# Nanobody substitutions against a MerR family regulator

The target is a MerR family transcriptional regulator from Pseudomonadota, possibly a single domain of it.

Target sequence: MNTTNRTVTPCVVVEEEVQFTLVELSRVCRTDVDQLVTLVMEGVLTPSGEAPERWRFGGATLRRARVALRLSRDLELNAASTALVLDLLDEIDALRSRLRCLGSD

Starting nanobody, numbered sequentially rather than by an antibody scheme: QVKLEESGGGLVQAGGSLRLSCAASGRSISDDNMGWFRQTPGKERELVAAIFGPAGGTHYADSVKGRFTISRDNAKSTVYLQMNSLKPEDTAVYYCAARDPARRKKYWGPGTQVTVSS

A model of the two together, with the target as the first chain:
Amino acid sequence: MNTTNRTVTPCVVVEEEVQFTLVELSRVCRTDVDQLVTLVMEGVLTPSGEAPERWRFGGATLRRARVALRLSRDLELNAASTALVLDLLDEIDALRSRLRCLGSD
Amino acid sequence: QVKLEESGGGLVQAGGSLRLSCAASGRSISDDNMGWFRQTPGKERELVAAIFGPAGGTHYADSVKGRFTISRDNAKSTVYLQMNSLKPEDTAVYYCAARDPARRKKYWGPGTQVTVSS
């Protein structure tokens, strides 16, 4: 049996240094700006900034936007169902991150 | 819980103007994201203009930018869409929508017809 004891280093925060403008996010997601504005209006995305020209979207928001667009287009989910799926995916990612931090070396 | 009702639609000649109103009742809309969408038969609703939260930042679809103006009067709980230089392509049913940023419910009005004749 393996009895090796290892010290696990605490995880470092990731993705906090990437910020997208509305236009940049639209290009990366390959969708028009109006679709992203609709997602913000519906509360699916929550940028920082008080007005659209000053909005900034974090890196985690890119993944959220891509999933939201797929759910809306491919599965025809309404906004409430889309939001629930996104919340569950966020929780899965958080649990996976904890497992990687606690995981075997 | 929020009731929205649009008014101001009708028939207008190309190049003309209309002002749509969306009256909200049931609670304050000052913190809401509010917007105007339009729909022609057989197509999905498309965003026309939006006004966001208490700061009131605005966004316009490219097809209406420079011609339409969204505004909000919190004292009257009303959102307006001033439509100038109307084109036949603007013919649609126009819907007012509201989204409480703290809630997950979206509210729609019943819609008002705008018809622009050439």
């Amino acid at each position: 049996m393996n009895t090796t004891n290892r010290t696990v280093t605490p995880c470092v925060v990731v993705e906090e240094e990437v910020q997208f403008t509305l236009v940049e996010l639209s290009r990366v997601c390959r969708t028009d700006v109006d679709q992203l504005v609709t997602l913000v209006m519906e509360g699916v995305l929550t940028p920082s900034g008080e007005a659209p020209e000053r909005w900034r979207f974090g890196g985690a928001t890119l993944r959220r936007a891509r999933v939201a667009l797929r759910l809306s287009r491919d599965l025809e989910l309404n906004a409430a169902s889309t939001a629930l799926v996104l919340d569950l995916l966020d929780e899965i990612d958080a649990l996976r991150s904890r497992l990687r931090c606690l995981g075997s070396d | 819980q929020v009731k929205l009702e649009e008014s101001g639609g009708g028939l207008v000649q190309a190049g003309g103007s209309l002002r749509l109103s969306c009256a909200a009742s049931g609670r304050s809309i000052s913190d809401d994201n509010m917007g105007w969408f339009r729909q022609t038969p057989g197509k999905e609703r498309e965003l026309v203009a939006a006004i966001f939260g208490p700061a009131g930042g605005t966004h316009y679809a490219d097809s209406v930018k420079g011609r339409f103006t969204i505004s909000r009067d919190n004292a009257k709980s009303t959102v307006y869409l001033q439509m100038n230089s109307l084109k036949p392509e603007d013919t649609a049913v126009y819907y007012c929508a509201a989204r409480d940023p703290a809630r997950r419910k979206k509210y729609w009005g019943p819609g008002t017809q705008v018809t622009v004749s050439s």

All structures and effects on binding described here come from calculation, and none has been measured.

## 1. What does F52V do in CDR2?

Predicted affinity is much lower with F52V. The binder's Phe52 rests against a hydrophobic patch formed by the target's Val37, Val40, Met41, Pro52 and Trp55. Valine is probably too short to cover it, although the variant cannot be placed reliably enough to check. The starting design remains the current lead.

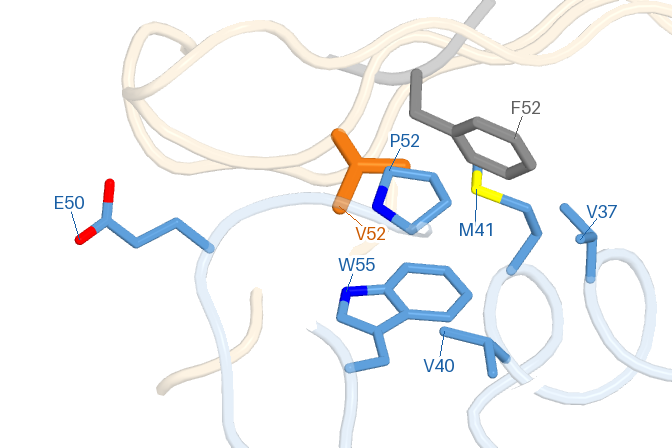
F52V beside the target's Val37, Val40, Met41, Pro52 and Trp55, with the old side chain gray, the new one orange and target residues blue. Here and below, any dashes link polar atoms that lie close in one sampled model; the text goes by what most predictions agree on, which may be fewer bonds.

## 2. How does A97F affect the interface?

The modelled interaction gets stronger with A97F, and this design becomes the current lead. Ala97, in the binder's CDR3, only grazes the target's Met41, whereas phenylalanine lies against both Met41 and Glu42. The ring probably fills spare room, burying nonpolar surface on the methionine and along the glutamate's carbon stem.

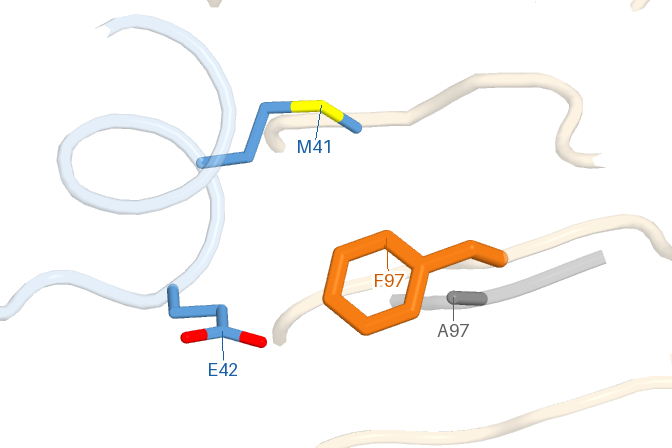
A97F with the target's Met41 and Glu42.

## 3. What happens with T58S?

T58S leaves predicted affinity about the same, so the current lead keeps threonine. Either residue at this CDR2 position merely brushes the target's Pro52. The methyl group that distinguishes them seems to have little to do at the interface.

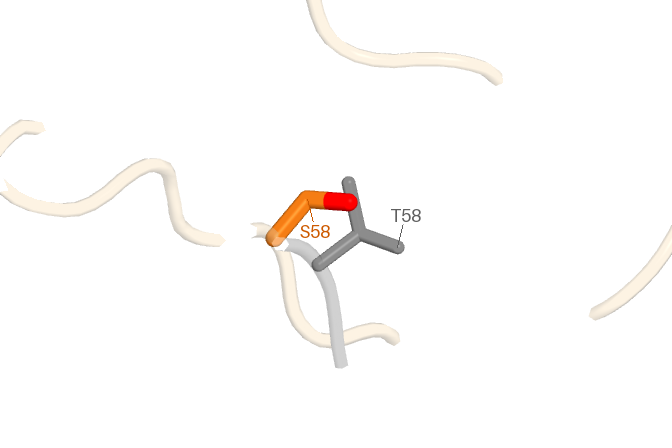
T58S, with no target residue near enough to be drawn.

## 4. How does F52E/T58A fare?

F52E/T58A is strongly disfavored by the calculation and is dropped. The variant has no dependable position on the target, so its contacts are unknown. Glutamate would bring a charge to the hydrophobic patch that the binder's Phe52 covers, a likelier problem than shortening the peripheral Thr58. The two CDR2 substitutions are not tested separately, however.

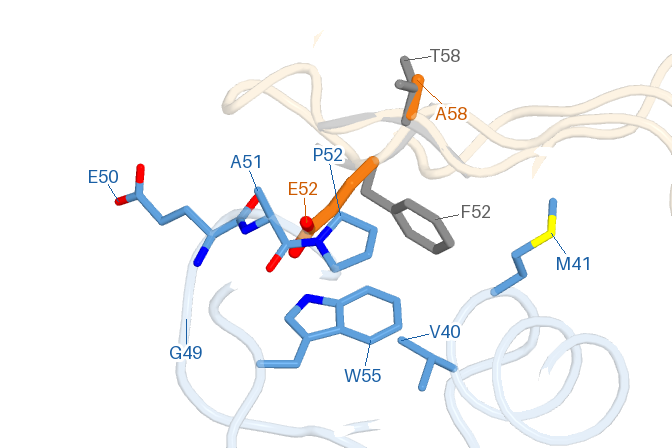
F52E/T58A laid onto the earlier design's pose, near the target's Val40, Met41, Glu50, Pro52 and Trp55.

## 5. What comes of A55S/R99F?

With A55S/R99F, predicted affinity is higher, and both substitutions enter the current lead. In CDR2, Ser55 keeps alanine's contact with the target's Glu50 and adds a hydrogen bond to its backbone. In CDR3, Phe99 gives up arginine's hydrogen bond to the target's Glu42 backbone, but stays against Glu42 and Gly43 and also reaches Met41.

The binder's Asn33 gains a hydrogen bond to the Met41 backbone as well. The new polar contacts and the aromatic packing could all contribute, and this design cannot apportion the credit.

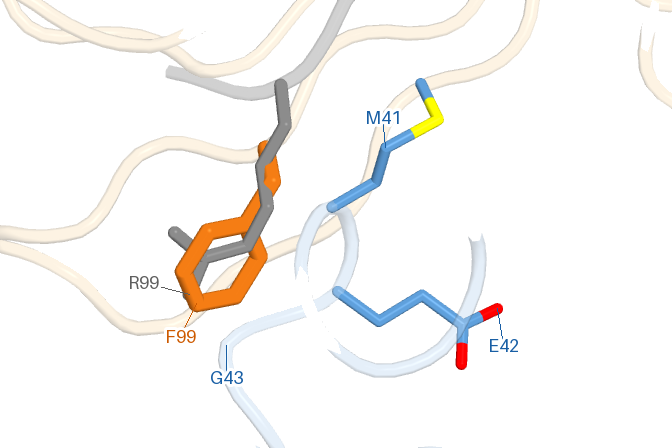
R99F with the target's Met41, Glu42 and Gly43.

## 6. What is the effect of F52Y/G57I?

The modelled interaction gets much weaker with F52Y/G57I, and neither CDR2 substitution is kept. Tyr52 retains the target's Met41 and Trp55 but loses Val37, Val40 and Pro52. Ile57 presses against the target's Glu50 and Ala51, which glycine only skims.

Elsewhere, the binder's Leu47 parts from the target's Asp34, and its Ser55 no longer nestles against Glu50. The added hydroxyl, the bulk at position 57 or both may be shifting the loop.

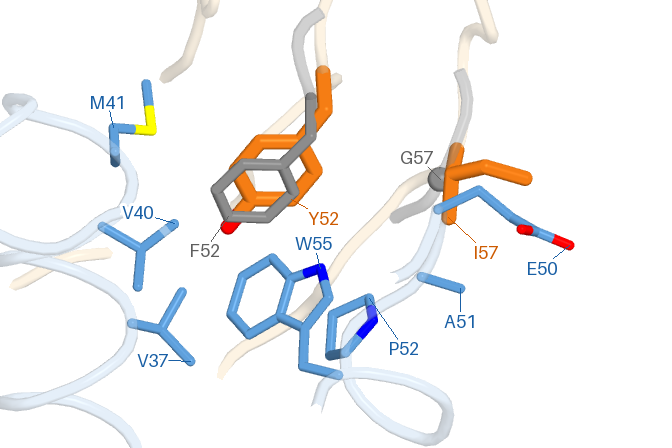
F52Y/G57I among the target's Val37, Val40, Met41, Glu50, Ala51, Pro52 and Trp55.

## 7. What does S55G change?

Predicted affinity is essentially unchanged by S55G, and serine stays in the current lead. Glycine loses both the hydrogen bond and the packing with the target's Glu50, leaving no lasting contact. That bond therefore seems to be worth little, perhaps because water competes for it. This points toward Phe99 as the source of the gain in design 5, though R99F is never tried alone.

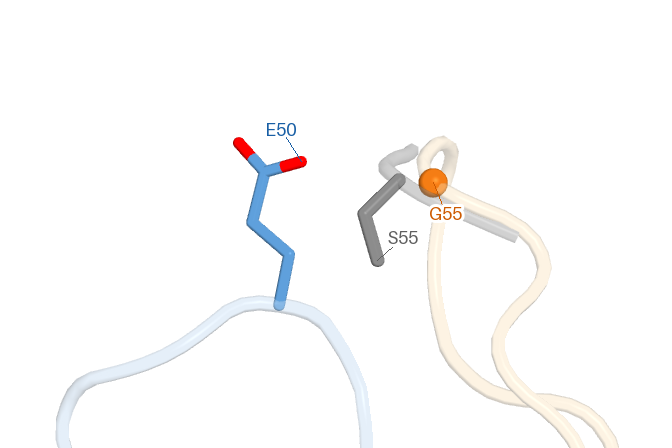
S55G beside the target's Glu50.

## 8. What does G35Y do in CDR1?

The calculation heavily disfavors G35Y, so glycine is retained. The binder's Gly35 sits just within reach of the target's Met41, and the tyrosine variant yields no trustworthy arrangement of the complex. A plausible reading is that the large ring takes up space the methionine needs.

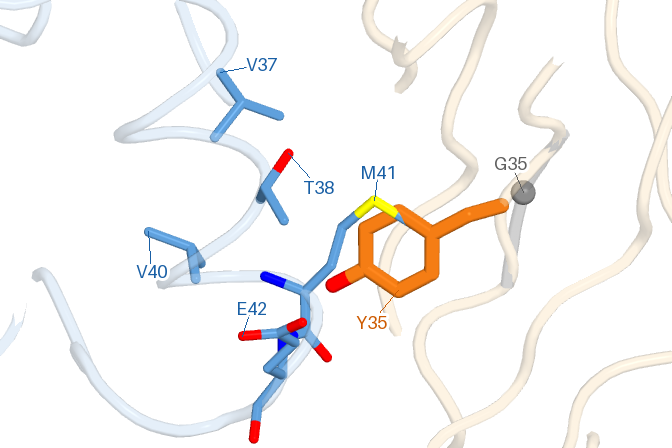
G35Y laid onto the earlier design's pose, near the target's Val37, Thr38, Val40, Met41 and Glu42.

## 9. How does F52I compare with the current lead?

F52I is neither favored nor disfavored by the calculation, and Phe52 stays. Isoleucine holds on to the target's Met41 and Trp55 while losing Val37, Val40 and Pro52. The binder's Phe99 also leaves Met41, but its Arg104 gains a hydrogen bond to the target's Gly43 backbone, which may compensate.

An aromatic ring is thus not essential here. Isoleucine may offer just enough nonpolar reach where valine does not, though valine was tried in an earlier background. Tyr52 loses the same contacts as Ile52, so those losses alone are unlikely to explain design 6.

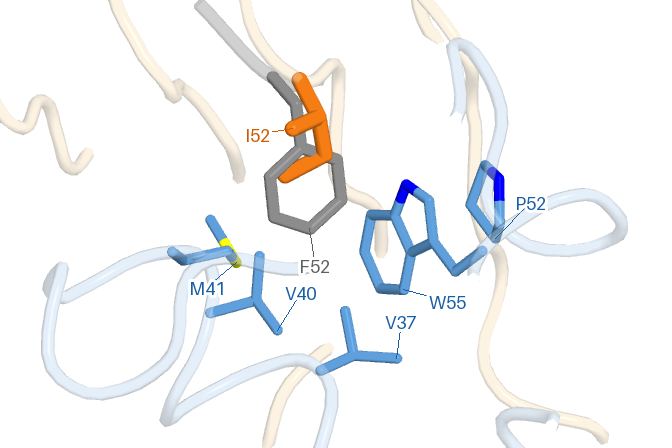
F52I with the target's Val37, Val40, Met41, Pro52 and Trp55.

## 10. Where does F52W/R104D leave the design?

Predicted affinity is far lower for F52W/R104D, and the pair is discarded. Trp52 meets the same target residues as phenylalanine. In CDR3, Arg104 lightly touches the target's Asp87, while aspartate makes no persistent contact.

These contacts do not explain so large a drop. Tryptophan may strain the fit, or the new negative charge may be repelled by Asp87.

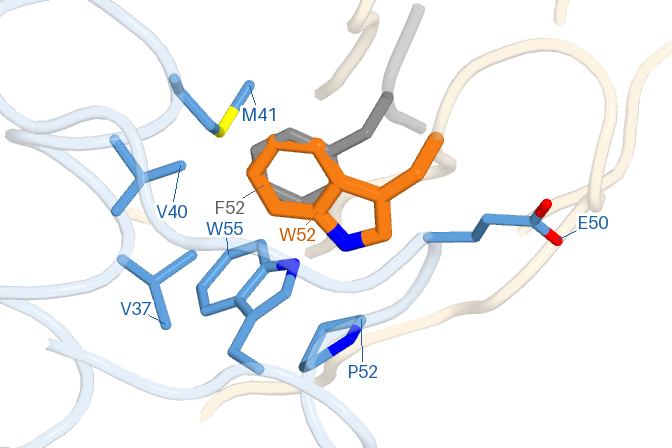
F52W with the target's Val37, Val40, Met41, Glu50, Pro52 and Trp55.

## 11. What follows from R104S?

The modelled interaction holds steady with R104S, and the current lead keeps arginine. Serine gives up the faint contact with the target's Asp87 and forms no stable replacement. Simply removing arginine therefore seems harmless, which leaves the tryptophan, the introduced aspartate or their combination as the suspects in design 10.

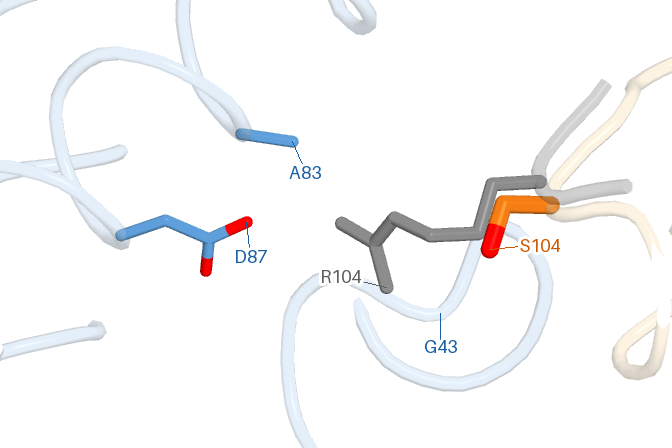
R104S near the target's Gly43, Ala83 and Asp87.

## 12. How does the interface respond to G35I?

G35I makes the modelled interaction much weaker and is not carried forward. Isoleucine touches the target's Met41 more fully than glycine does, but the binder loses contacts around it. Its Asn33 no longer hydrogen-bonds to the target's Val40 backbone, its framework Phe37 leaves Met41, and its Ser55 stops resting against Glu50.

The added side chain appears to act as a wedge. As with tyrosine, bulk at position 35 seems to keep Met41 from settling into the binder.

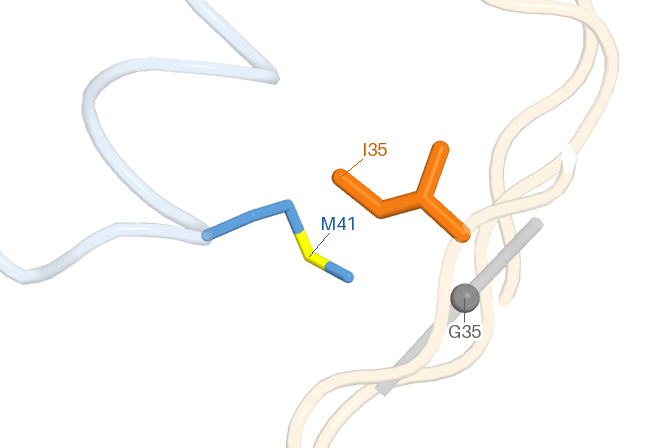
G35I beside the target's Met41.

## 13. What difference does H59M make?

Predicted affinity is lower with H59M, so histidine remains. His59, in CDR2, lies against the target's Val37 and Pro52 and hydrogen-bonds to its Asp34. Methionine preserves the nonpolar contacts but has no side-chain donor for the aspartate, and the binder's Leu47 loses touch with Asp34 too. This position seems to benefit from a residue that can both pack and hydrogen-bond.

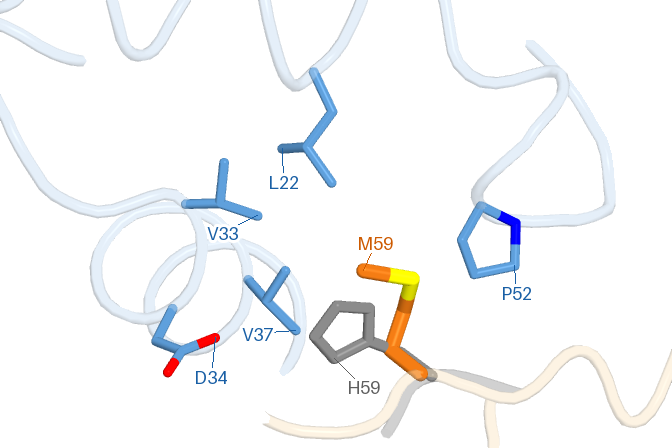
H59M with the target's Leu22, Val33, Asp34, Val37 and Pro52.

## 14. What happens in CDR3 with K106R?

K106R is favored by the calculation and joins the current lead. Lys106 lies against the target's Glu42 and forms a salt bridge with it. Arginine instead hydrogen-bonds to the Glu42 backbone and reaches Ala79 and Ala80, in another helical stretch of the target.

Its longer side chain and flat guanidinium group probably suit this combination of a backbone acceptor and small nonpolar neighbors. The gain comes despite losing that salt bridge and the contact between the binder's Phe99 and the target's Met41.

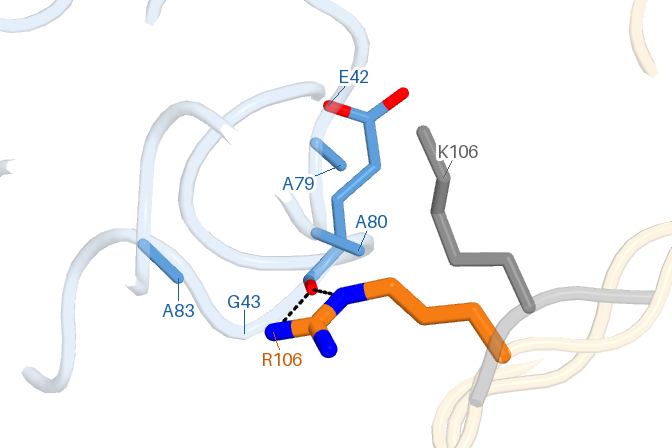
K106R with the target's Glu42, Gly43, Ala79, Ala80 and Ala83.

## 15. How does R104K perform?

R104K brings no appreciable change in predicted affinity, and arginine stays. In the current lead, the binder's Arg104 now forms a salt bridge with the target's Asp87. Lysine keeps the positive charge but settles on no partner. The bridge apparently adds little, in keeping with the tolerance for serine at this position.

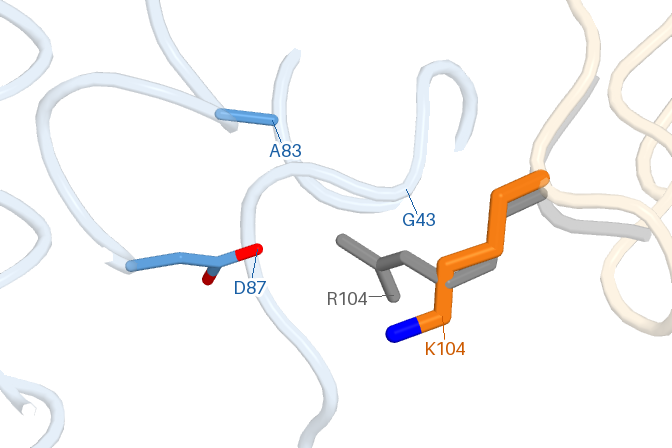
R104K near the target's Gly43, Ala83 and Asp87.

## 16. What does G35Y do alongside Arg106?

Predicted affinity is again much lower with G35Y, and the current lead stands. As before, the complex is too uncertain for its contacts to be read. Changing position 106 does not rescue tyrosine, which is consistent with local crowding between the binder's CDR1 and the target's Met41.

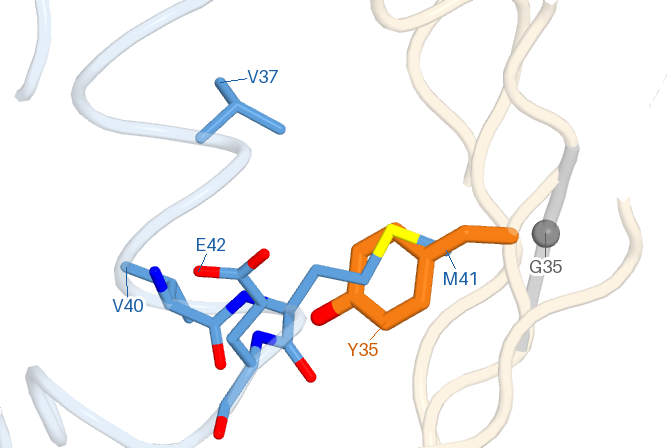
G35Y laid onto the earlier design's pose, near the target's Val37, Val40, Met41 and Glu42.

## 17. What is the result of R106F?

The modelled interaction becomes far weaker with R106F, so arginine is kept. Phenylalanine rests against the target's Glu42, Ala79 and Ala80, but it cannot hydrogen-bond to the Glu42 backbone and carries no charge. Lysine and arginine each make a polar link to Glu42, so packing alone seems insufficient at this position.

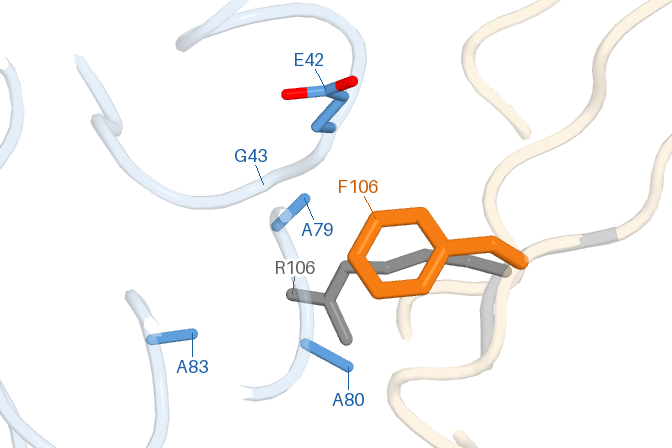
R106F with the target's Glu42, Gly43, Ala79, Ala80 and Ala83.

## 18. What does F97Y do at the interface?

The calculation rates F97Y about level with the current lead, which keeps phenylalanine. Both rings lie against the target's Met41 and Glu42. The hydroxyl seems to be accommodated without finding a useful partner, suggesting that the ring is what matters.

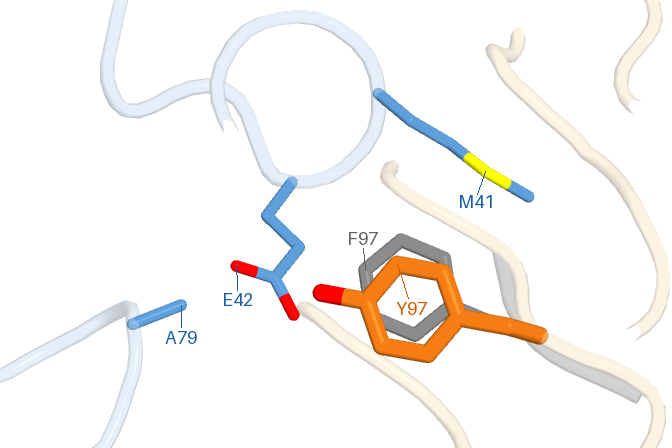
F97Y with the target's Met41, Glu42 and Ala79.

## The final design and what this target wants

The best design overall carries A55S/A97F/R99F/K106R. Its predicted affinity is much higher than that of the starting nanobody, and its interface is modelled with confidence.

Final sequence: QVKLEESGGGLVQAGGSLRLSCAASGRSISDDNMGWFRQTPGKERELVAAIFGPSGGTHYADSVKGRFTISRDNAKSTVYLQMNSLKPEDTAVYYCFAFDPARRKRYWGPGTQVTVSS

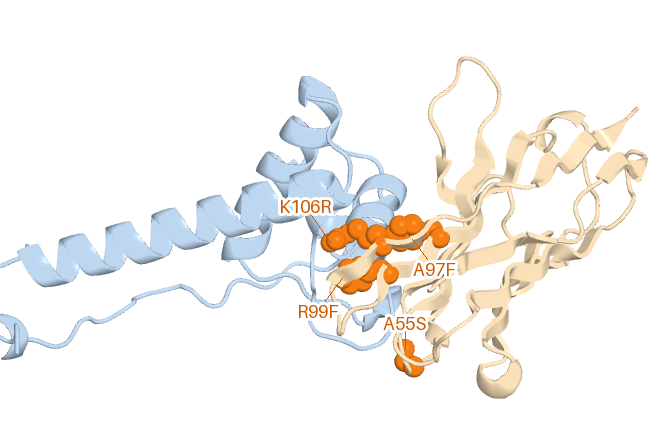
The whole final complex, with the target pale blue, the binder pale orange and the side chains that differ from the start as orange spheres.

The predictions favor a binder that closes around the target's Met41 while leaving it room. The binder's Asn33, Phe37, Ala50, Phe52 and Phe97 all meet this residue, and Asn33 hydrogen-bonds to the Val40 and Met41 backbone. The framework's Leu47 extends the contact to the target's Asp34 and Val37.

At binder position 52, the calculation favors a sizeable hydrophobic side chain, phenylalanine or isoleucine. Position 97 suits an aromatic ring, and Phe99, against the target's Glu42 and Gly43, is probably helpful too. Polar groups count in particular places: histidine at 59 for the target's Asp34, and arginine at 106 for the Glu42 backbone and the neighboring alanines. Binder positions 55, 58 and 104 tolerate the single substitutions tried, even when a hydrogen bond or salt bridge disappears.

The predictions argue against bulk at binder position 35, valine at 52, and purely nonpolar replacements at 59 or 106. Glutamate, tyrosine and tryptophan at 52, alanine at 58, isoleucine at 57 and aspartate at 104 appear only in strongly disfavored pairs, so their individual effects remain uncertain.